Engineer: The target is a DUF951 domain-containing protein from Bacillales: MTIPFQLGDTVQLKKPHACGANEWVVIRMGMDIRVKCARCGHSVLIPRSRFERLVRKVLARPETGGTTT

The starting antibody Fv, numbered sequentially along each chain, is: VH: QVQLVQSGAEVKKPGASVKVSCRASGYTFSDDEVSWVRQAPGQGLEWMGWIVPNVGYSDYSQKLQGRVTMTTDTSTNTVYMELRTLQSDDTAVYYCARRLYDDDDSSDYKEKEVWGQGTTVTVSS VL: DVVMTQSPLSLPVTLGQPASISCRSSQSLLRDDGTSGLNWFQQGPGQSPRRLIYKASNRESGVPDRFSGSGSGTDFTLKISRVEAEDVGVYYCMQDKHSPRTFGGGTKVEIK

Structure prediction before any mutation:
């Protein structure tokens, strides 16, 4: 049911988003997920279970991408 | 405590490049950005860009796009800023700054920002 | 680019008295989550800048409680309730809602 995501992914979330953009880079994986807005650099920490429900799709994945923990 | 230690002063001629290092030591709460800010003599602060070292994602000021590159060496906890095609108006003190978060505070996510000591770059003919 | 306008440019103050610095942005800094992307920095003589306030009103850890920030949207204020000798230096506001991030021109605080 949840979309797989990993460190370095750019994701789109079901709910926008501090600056109006909906492109978020996953910069921390763990019990909480930290995402950074690709446009303005605003960072938000979201509990993992909530983040898993919010991910709409993965927009980009770097070639060296990490495995989810 | 977290410290950022930058490389030493540089003197360059127009057309050259400079690469400034910024090494982190001590405890780190999060893997958010390292940003670079410069200050020309007697002037204010100018943002250059940021890089997130753990994922390599970066964003540069449009003014400097094409001349600046930020890279990381995770084995030494170091971020580099390279500015190419130097001109006299690139003479400035270059600072690195790291944003950290206190992720142990379950009710509040508090930010911290640590600055390096600055690196003087002088561009003269 | 978003223009950040500070006033006053120079602020001589008497030790122990309050000080107030204004910052106005040319565009709204209000994010959808209700936070404003406005930061305050202090740069002492010969020193690196240090951040005092983030998100308009949040005091950074280790910053004395005599510093407070207020405002939302386009108009922001930094207050020092009782100026101490170590508070001299140049104060900058900076916005991080819009790219590129931009600083105000600075306000020099000095003891008269």
């Amino acid at each position: 049911m949840t979309i797989p995501f990993q460190l370095g992914d750019t994701v789109q979330l079901k709910k926008p988003h501090a600056c109006g953009a909906n492109e978020w880079v996953v910069i921390r994986m763990g019990m909480d997920i930290r995402v950074k807005c690709a446009r303005c650099g605003h960072s938000v920490l979201i509990p993992r279970s909530r983040f898993e429900r919010l991910v709409r799709k993965v927009l980009a994945r770097p070639e060296t991408g990490g495995t989810t923990t | 405590q977290v410290q950022l230690v930058q490389s030493g002063a540089e003197v360059k001629k127009p057309g050259a490049s400079v690469k400034v290092s910024c090494r982190a030591s001590g405890y780190t709460f999060s893997d958010d950005e390292v940003s670079w800010v410069r200050q020309a003599p007697g002037q204010g602060l100018e943002w250059m860009g940021w890089i997130v070292p753990n994922v390599g994602y970066s964003d540069y000021s449009q003014k400097l796009q094409g001349r600046v590159t930020m890279t990381t060496d995770t084995s030494t906890n170091t971020v580099y800023m390279e500015l190419r095609t130097l001109q006299s108006d690139d003479t400035a003190v270059y600072y690195c700054a790291r944003r950290l978060y206190d992720d142990d505070d379950s009710s509040d996510y508090k930010e911290k920002e640590v600055w390096g000591q600055g690196t003087t770059v002088t561009v003269s003919s | 680019d978003v223009v950040m306008t500070q006033s006053p440019l120079s602020l001589p103050v008497t030790l122990g008295q309050p000080a107030s610095i204004s910052c106005r942005s040319s565009q709204s800094l209000l994010r959808d989550d209700g936070t404003s992307g406005l930061n305050w920095f202090q740069q002492g003589p010969g020193q690196s800048p240090r951040r005092l306030i983030y998100k308009a009103s949040n005091r950074e850890s280790g910053v004395p409680d005599r510093f407070s920030g207020s405002g939302s949207g386009t108009d922001f204020t930094l207050k020092i309730s009782r100026v101490e000798a170590e508070d001299v230096g140049v104060y900058y506001c900076m916005q991080d809602k819009h790219s590129p991030r931009t600083f105000g021109g600075g306000t020099k605080v000095e003891i008269k």

Where is the site?

Analyst: The heavy chain covers target strands around Ile27, Arg28, Arg34 and Lys36, while the light chain meets target Ala18, Cys19 and His42. Structures and outcomes alike are computed, with no lab measurement.

Engineer: How do heavy Glu33Ile, heavy Tyr101Trp and light Asp33Phe affect binding?

Analyst: Very negatively, the prediction suggests. No reliable pose emerges. Isoleucine cannot keep heavy Glu33's salt bridge to target Lys36, nor phenylalanine light Asp33's hydrogen bond to target His42; either loss may matter.

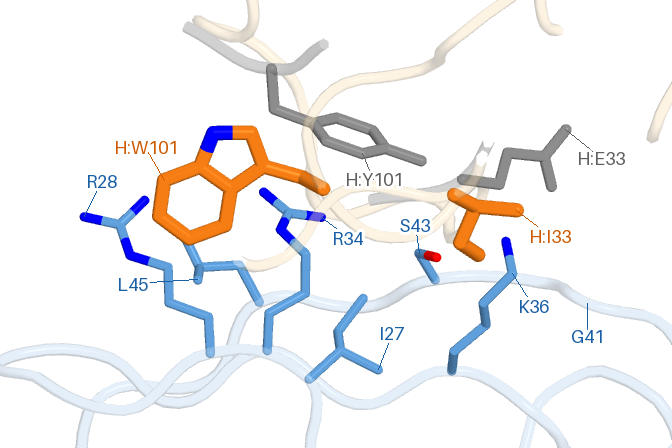
Heavy Tyr101Trp and Glu33Ile overlaid on the earlier pose, old side chains gray and new orange, with target residues including Arg34 and Lys36 blue. Dashes in these pictures mark polar contacts in a single prediction; only those that persist from model to model count as bonds in the text.

Engineer: Is binding better after heavy Tyr101Phe, heavy Tyr109Ser and light Arg31Tyr?

Analyst: No, it is predicted to be worse. The original residues touch target Arg34, Leu45 and the Ala18/His42 pair, respectively. Their replacements cannot be placed confidently, leaving the cause open.

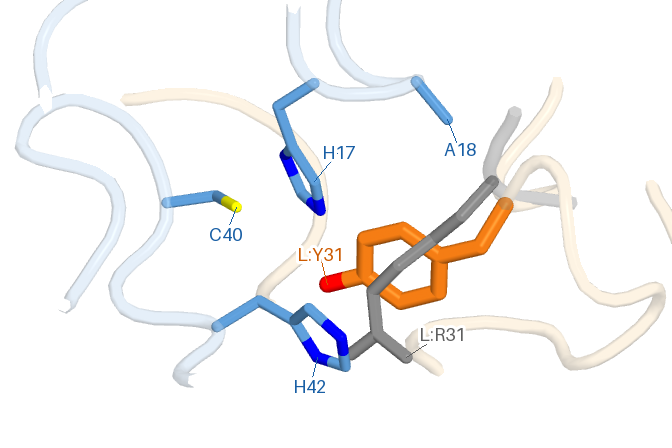
Light Arg31Tyr with target Ala18 and His42.

Engineer: Does the variant with heavy Asn54Phe, heavy Tyr101Arg and light Asp33Glu outperform the incumbent?

Analyst: It underperforms in the prediction. Its pose is uncertain, but phenylalanine would forfeit heavy Asn54's hydrogen bond to the target Ile27 backbone, and arginine may repel target Arg34.

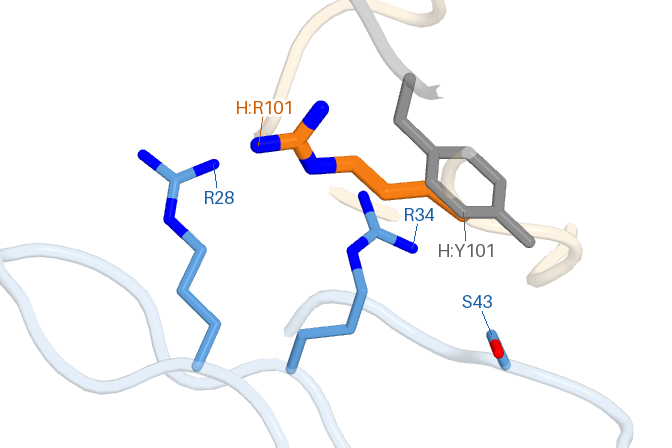
Heavy Tyr101Arg overlaid on the earlier pose, with target Arg28 and Arg34.

Engineer: Would heavy Tyr57Val, heavy Asp105Pro and light Asp32Tyr mature affinity?

Analyst: Yes, predicted affinity improves, and all three carry forward. Light Tyr32 spreads across target Pro16, His17 and Ala18, where aspartate meets only Ala18. Heavy Val57 keeps target Val25 but loses Ala38, and heavy 105 has no consistent contact either way. The ring's broader packing may help, though it is not tested alone.

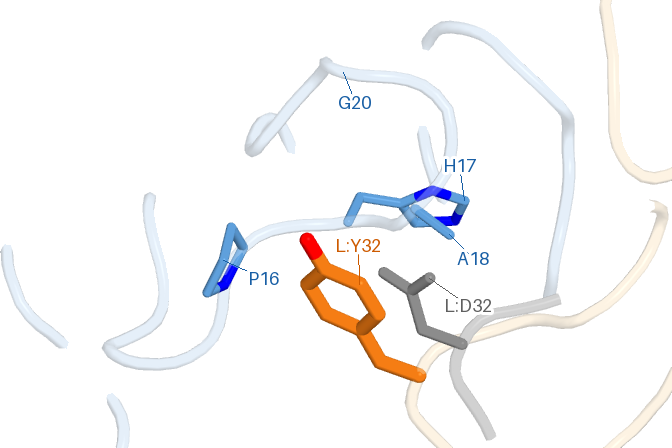
Light Asp32Tyr with target Pro16, His17 and Ala18.

Engineer: Predict how heavy Asp32Ser, light Asp33Ile and light Arg101His affect complex formation.

Analyst: It is predicted to be strongly disfavoured. There is no dependable pose. Heavy Asp32 pairs with target Lys36 and hydrogen-bonds to target Ser43, so removing its charge may hurt, as may losing light Asp33's hydrogen bond.

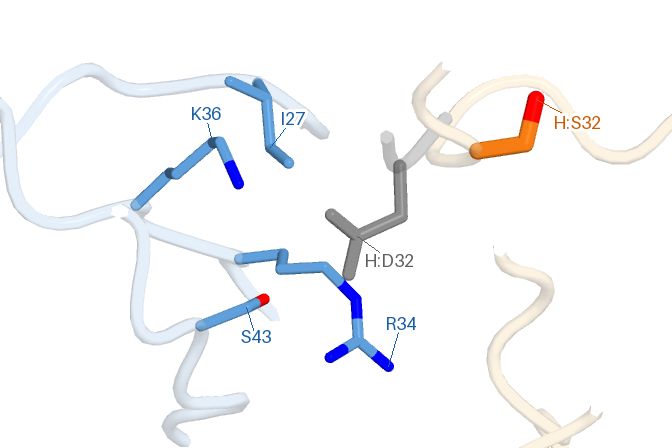
Heavy Asp32Ser with target Lys36 and Ser43.

Engineer: What happens to binding with heavy Asp108Asn, heavy Tyr109Glu and light Asp96Glu?

Analyst: Predicted binding increases, making this the incumbent. Heavy Tyr109 has no stable contact by this stage, whereas glutamate forms a salt bridge with target Arg34 and rests against Leu45. That charge pairing plausibly contributes. Heavy 108 still lacks a steady partner, and light 96 still only grazes target Cys40.

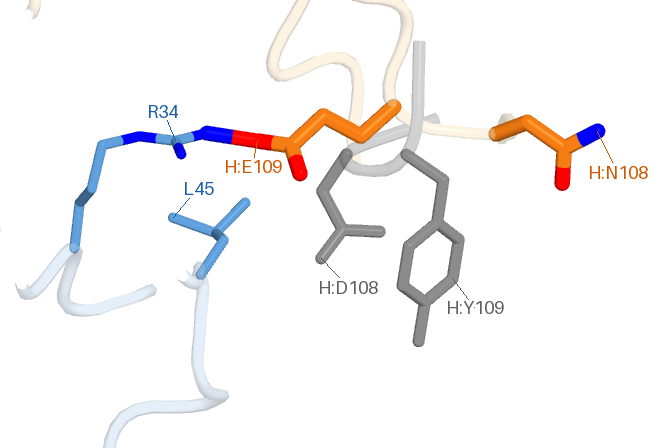
Heavy Tyr109Glu and Asp108Asn with target Arg34 and Leu45.

Engineer: What is the impact of heavy Asp32Gln, light Tyr32His and light Arg101Tyr?

Analyst: Strongly negative, by prediction. The pose is unresolved. Neutral glutamine cannot form the salt bridge to target Lys36, and histidine may cover target Pro16 and His17 less well.

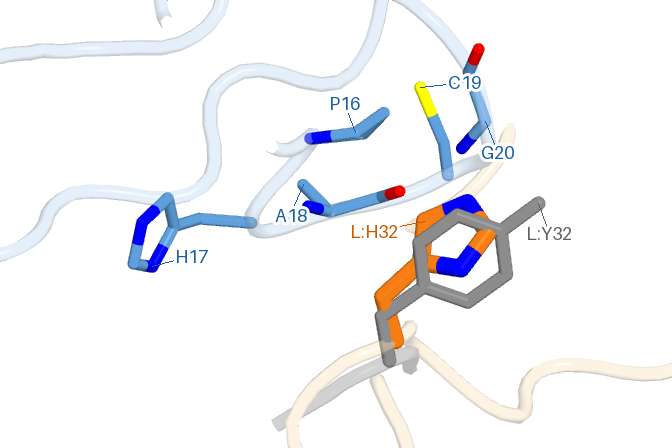
Light Tyr32His with target Pro16, His17 and Ala18.

Engineer: Is binding better after light Arg31Tyr, Lys97Leu and Arg101Tyr?

Analyst: No, modelled binding is far worse. Light Arg31's hydrogen bond to target His42 and light Lys97's packing against target Cys19 are at risk, but without a trustworthy pose this remains inference.

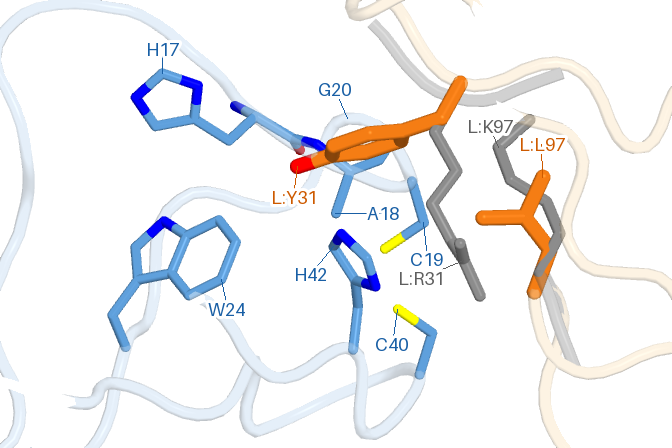
Light Arg31Tyr and Lys97Leu overlaid on the earlier pose, with target Cys19 and His42.

Engineer: Do heavy Val52Thr, heavy Tyr101Asp and light Tyr32Leu beat the incumbent?

Analyst: They fall far short in the prediction. Heavy Asp101 gains a salt bridge to target Arg34, but the pose shifts and heavy Glu109 loses its own. Heavy Thr52 and Val55 lose target Ile27, and light Leu32 reaches only target Ala18. One new charge pair apparently cannot offset these losses.

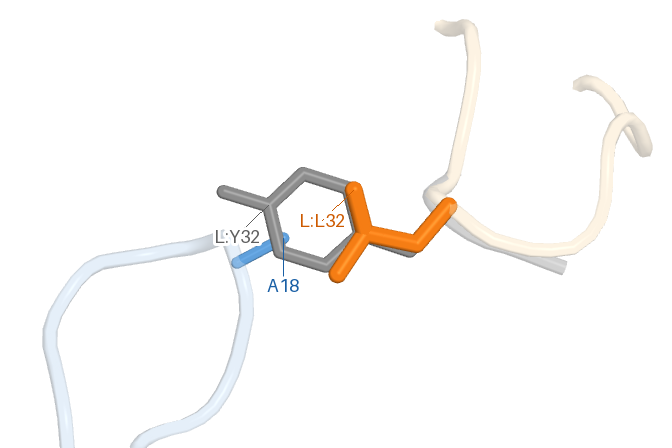
Light Tyr32Leu with target Ala18, the old binder overlaid on the new pose.

Engineer: Would heavy Val52Ile, heavy Asp103Leu and light Arg101Lys count as affinity-maturing?

Analyst: No, they sharply erode predicted affinity. No clear pose results. Leucine cannot replace heavy Asp103's salt bridge to target Arg28, and isoleucine might crowd target Ile27 and Lys36, where valine fits.

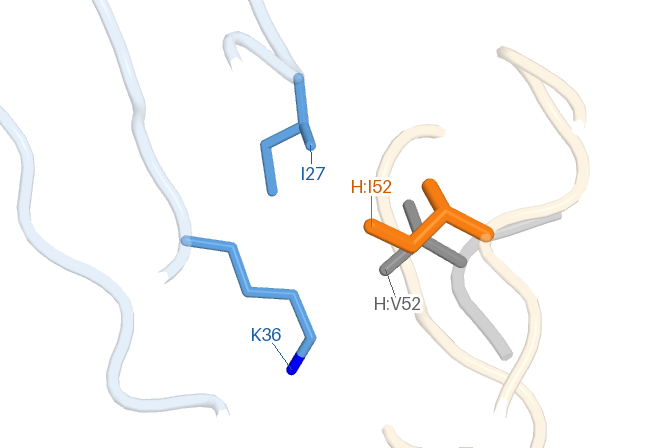
Heavy Val52Ile with target Ile27 and Lys36.

Engineer: Predict complex formation with heavy Tyr101Lys, heavy Asp103Leu and light Ser99Met.

Analyst: It is expected to be heavily disfavoured. Heavy Lys101 puts positive charge beside target Arg34, and heavy Leu103 loses the bridge to target Arg28; both seem ill suited to this basic patch. Light 99 still only brushes target Arg39.

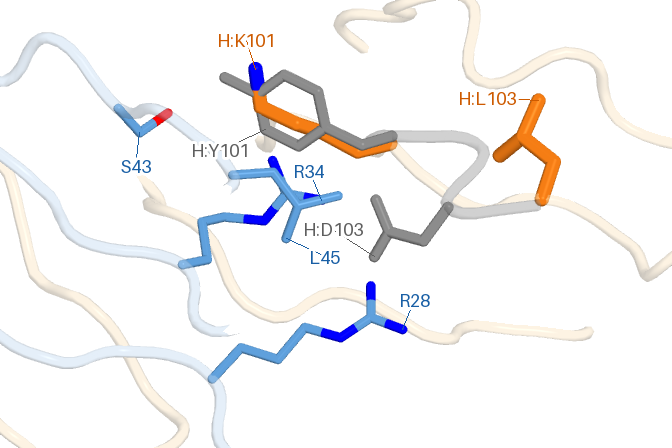
Heavy Tyr101Lys and Asp103Leu with target Arg28 and Arg34.

Engineer: What happens with heavy Val52Phe, Tyr101Arg and Asp103Ser?

Analyst: Computed binding decreases greatly. Placement is unreliable, but phenylalanine may be too bulky against target Ile27, and the other substitutions make the loop facing the target's arginines less negative.

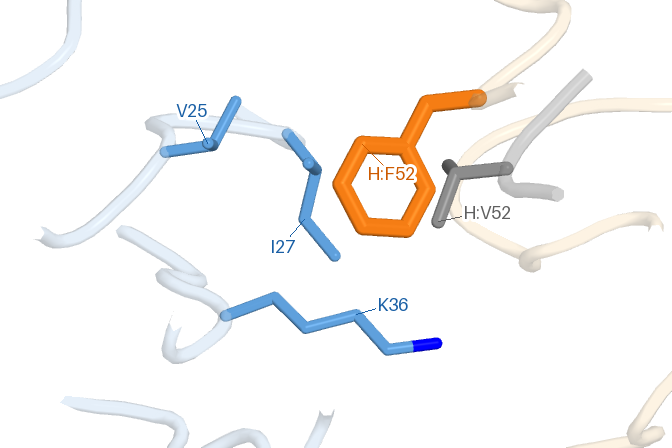
Heavy Val52Phe with target Val25, Ile27 and Lys36.

Engineer: How would you describe the impact of heavy Tyr101Ser, light Tyr32Phe and light Arg101Ser?

Analyst: Very negative, according to the prediction. Serine removes the heavy Tyr101 ring that lies against target Arg34, but with no settled pose, the contacts cannot apportion blame.

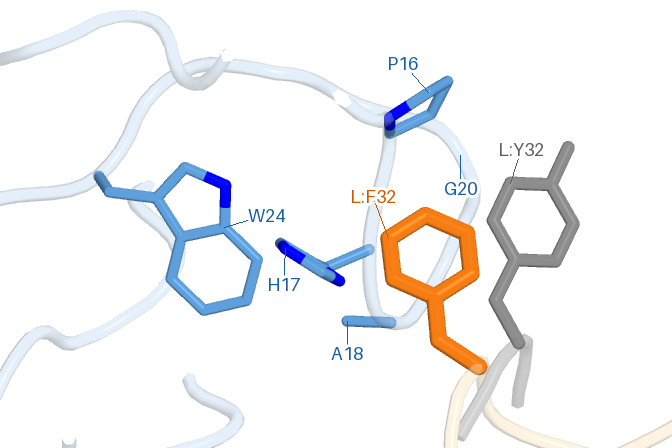
Light Tyr32Phe overlaid on the earlier pose, with target Pro16 and His17.

Engineer: Is binding better after heavy Asp102Glu, Ser106Tyr and Ser107Gly?

Analyst: Yes, it is predicted to be better, and all three carry forward. Heavy Tyr106 lies against target Pro47, where serine has no lasting contact, and heavy Pro105 now reaches target Leu45 and Pro47. Added nonpolar packing may explain the gain. Heavy 102 and 107 still lack steady contacts, though they could shape the loop.

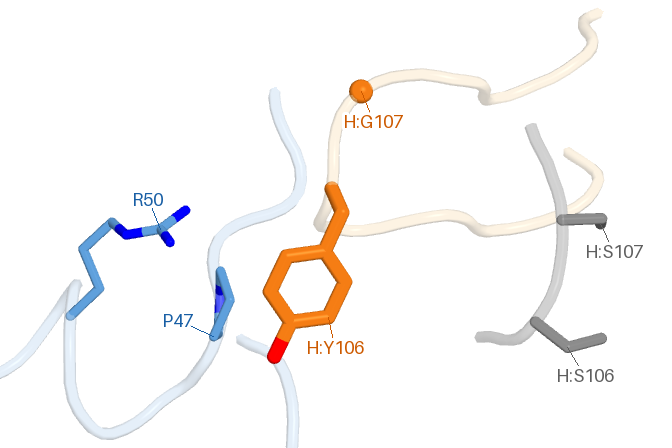
Heavy Ser106Tyr and Ser107Gly with target Pro47 and Arg50, the old binder overlaid on the new pose.

Engineer: Do heavy Asp31Ser, heavy Pro105Glu and light Arg101Lys outperform that incumbent?

Analyst: They are predicted to underperform badly. Heavy Ser31 loses aspartate's salt bridge to target Arg28, and heavy Glu105 loses proline's packing against target Asp32, Leu45 and Pro47. Heavy Asp103 and Tyr106 also shed contacts, suggesting a disturbed loop. Light Lys101 avoids arginine's closeness to target Lys36 without rescuing the variant.

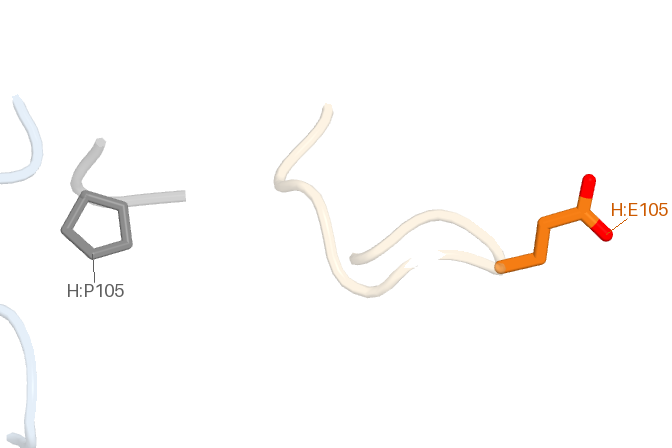
Heavy Pro105Glu, the old binder overlaid on the new pose, with no target residue near enough to draw.

Engineer: Would light Lys55Tyr, Lys97Trp and Arg101Leu mature affinity?

Analyst: No, modelled affinity drops steeply. The pose is doubtful. Light Lys55 only skims target His42, and tryptophan may not fit where light Lys97 meets target Cys19, but the cause is unclear.

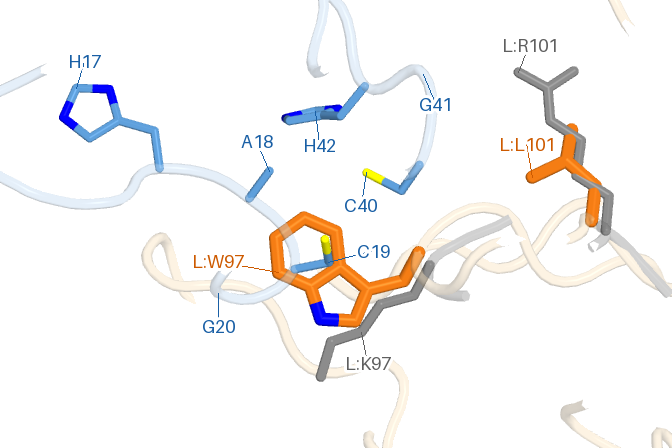
Light Lys97Trp and Arg101Leu overlaid on the earlier pose, with target Cys19 and Cys40.

Engineer: Predict the effect of heavy Asp32Glu, heavy Tyr106Gly and light Thr35Tyr.

Analyst: Complex formation is predicted to be disfavoured. Heavy Glu32 keeps the bonds to target Lys36 and Ser43 but loses aspartate's packing. Heavy Gly106 gives up target Pro47, heavy Asp103 and Pro105 lose target Leu45, and light 35 loses its faint touch on target His42. Reduced packing is the likely cost.

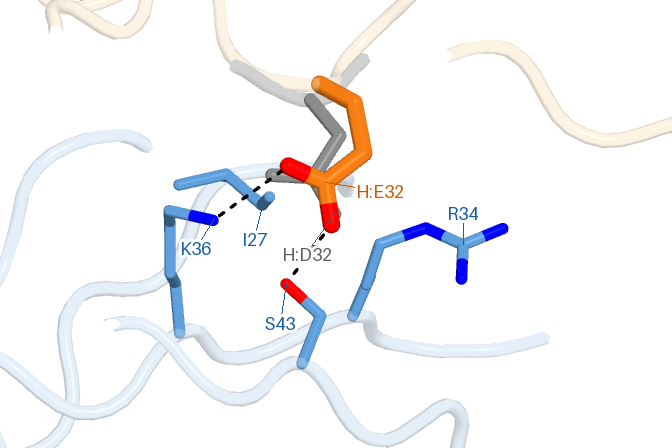
Heavy Asp32Glu with target Ile27, Lys36 and Ser43.

Engineer: Which design is best overall?

Analyst: The incumbent carrying heavy Tyr57Val, Asp102Glu, Asp105Pro, Ser106Tyr, Ser107Gly, Asp108Asn and Tyr109Glu, plus light Asp32Tyr and Asp96Glu. It is predicted to be far better than the start, with moderate confidence in its interface: VH: QVQLVQSGAEVKKPGASVKVSCRASGYTFSDDEVSWVRQAPGQGLEWMGWIVPNVGVSDYSQKLQGRVTMTTDTSTNTVYMELRTLQSDDTAVYYCARRLYEDDPYGNEKEKEVWGQGTTVTVSS VL: DVVMTQSPLSLPVTLGQPASISCRSSQSLLRYDGTSGLNWFQQGPGQSPRRLIYKASNRESGVPDRFSGSGSGTDFTLKISRVEAEDVGVYYCMQEKHSPRTFGGGTKVEIK

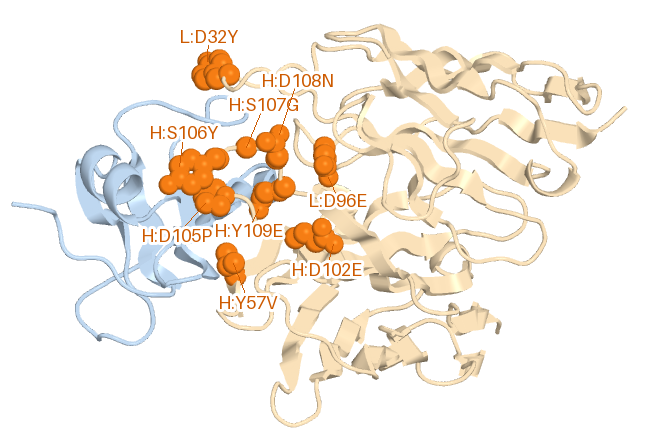
The final complex, target pale blue and binder pale orange, with side chains that differ from the start as orange spheres.

Engineer: What does this target want from a binder?

Analyst: Substitutions come in groups, so individual preferences are inferred. The predictions favour acids facing the target's basic strands: heavy Asp32 and Glu33 at target Lys36, and heavy Asp31, Asp103 and Glu109 around target Arg28 and Arg34.

They also favour compact heavy Val52 and Val55 against target Ile27, heavy Pro105 and Tyr106 over the target's Leu45/Pro47 patch, and light Tyr32 by target Pro16. Polar side chains supply hydrogen bonds: heavy Asn54 to the target Ile27 backbone, and light Arg31 and Asp33 to target His42.

They argue against removing those acids, adding positive charge near target Arg34, enlarging heavy Val52 or stripping away packing. Every variant replacing heavy Tyr101 or light Arg101 also fares worse, so both are best retained, even though the latter sits near the like charge of target Lys36.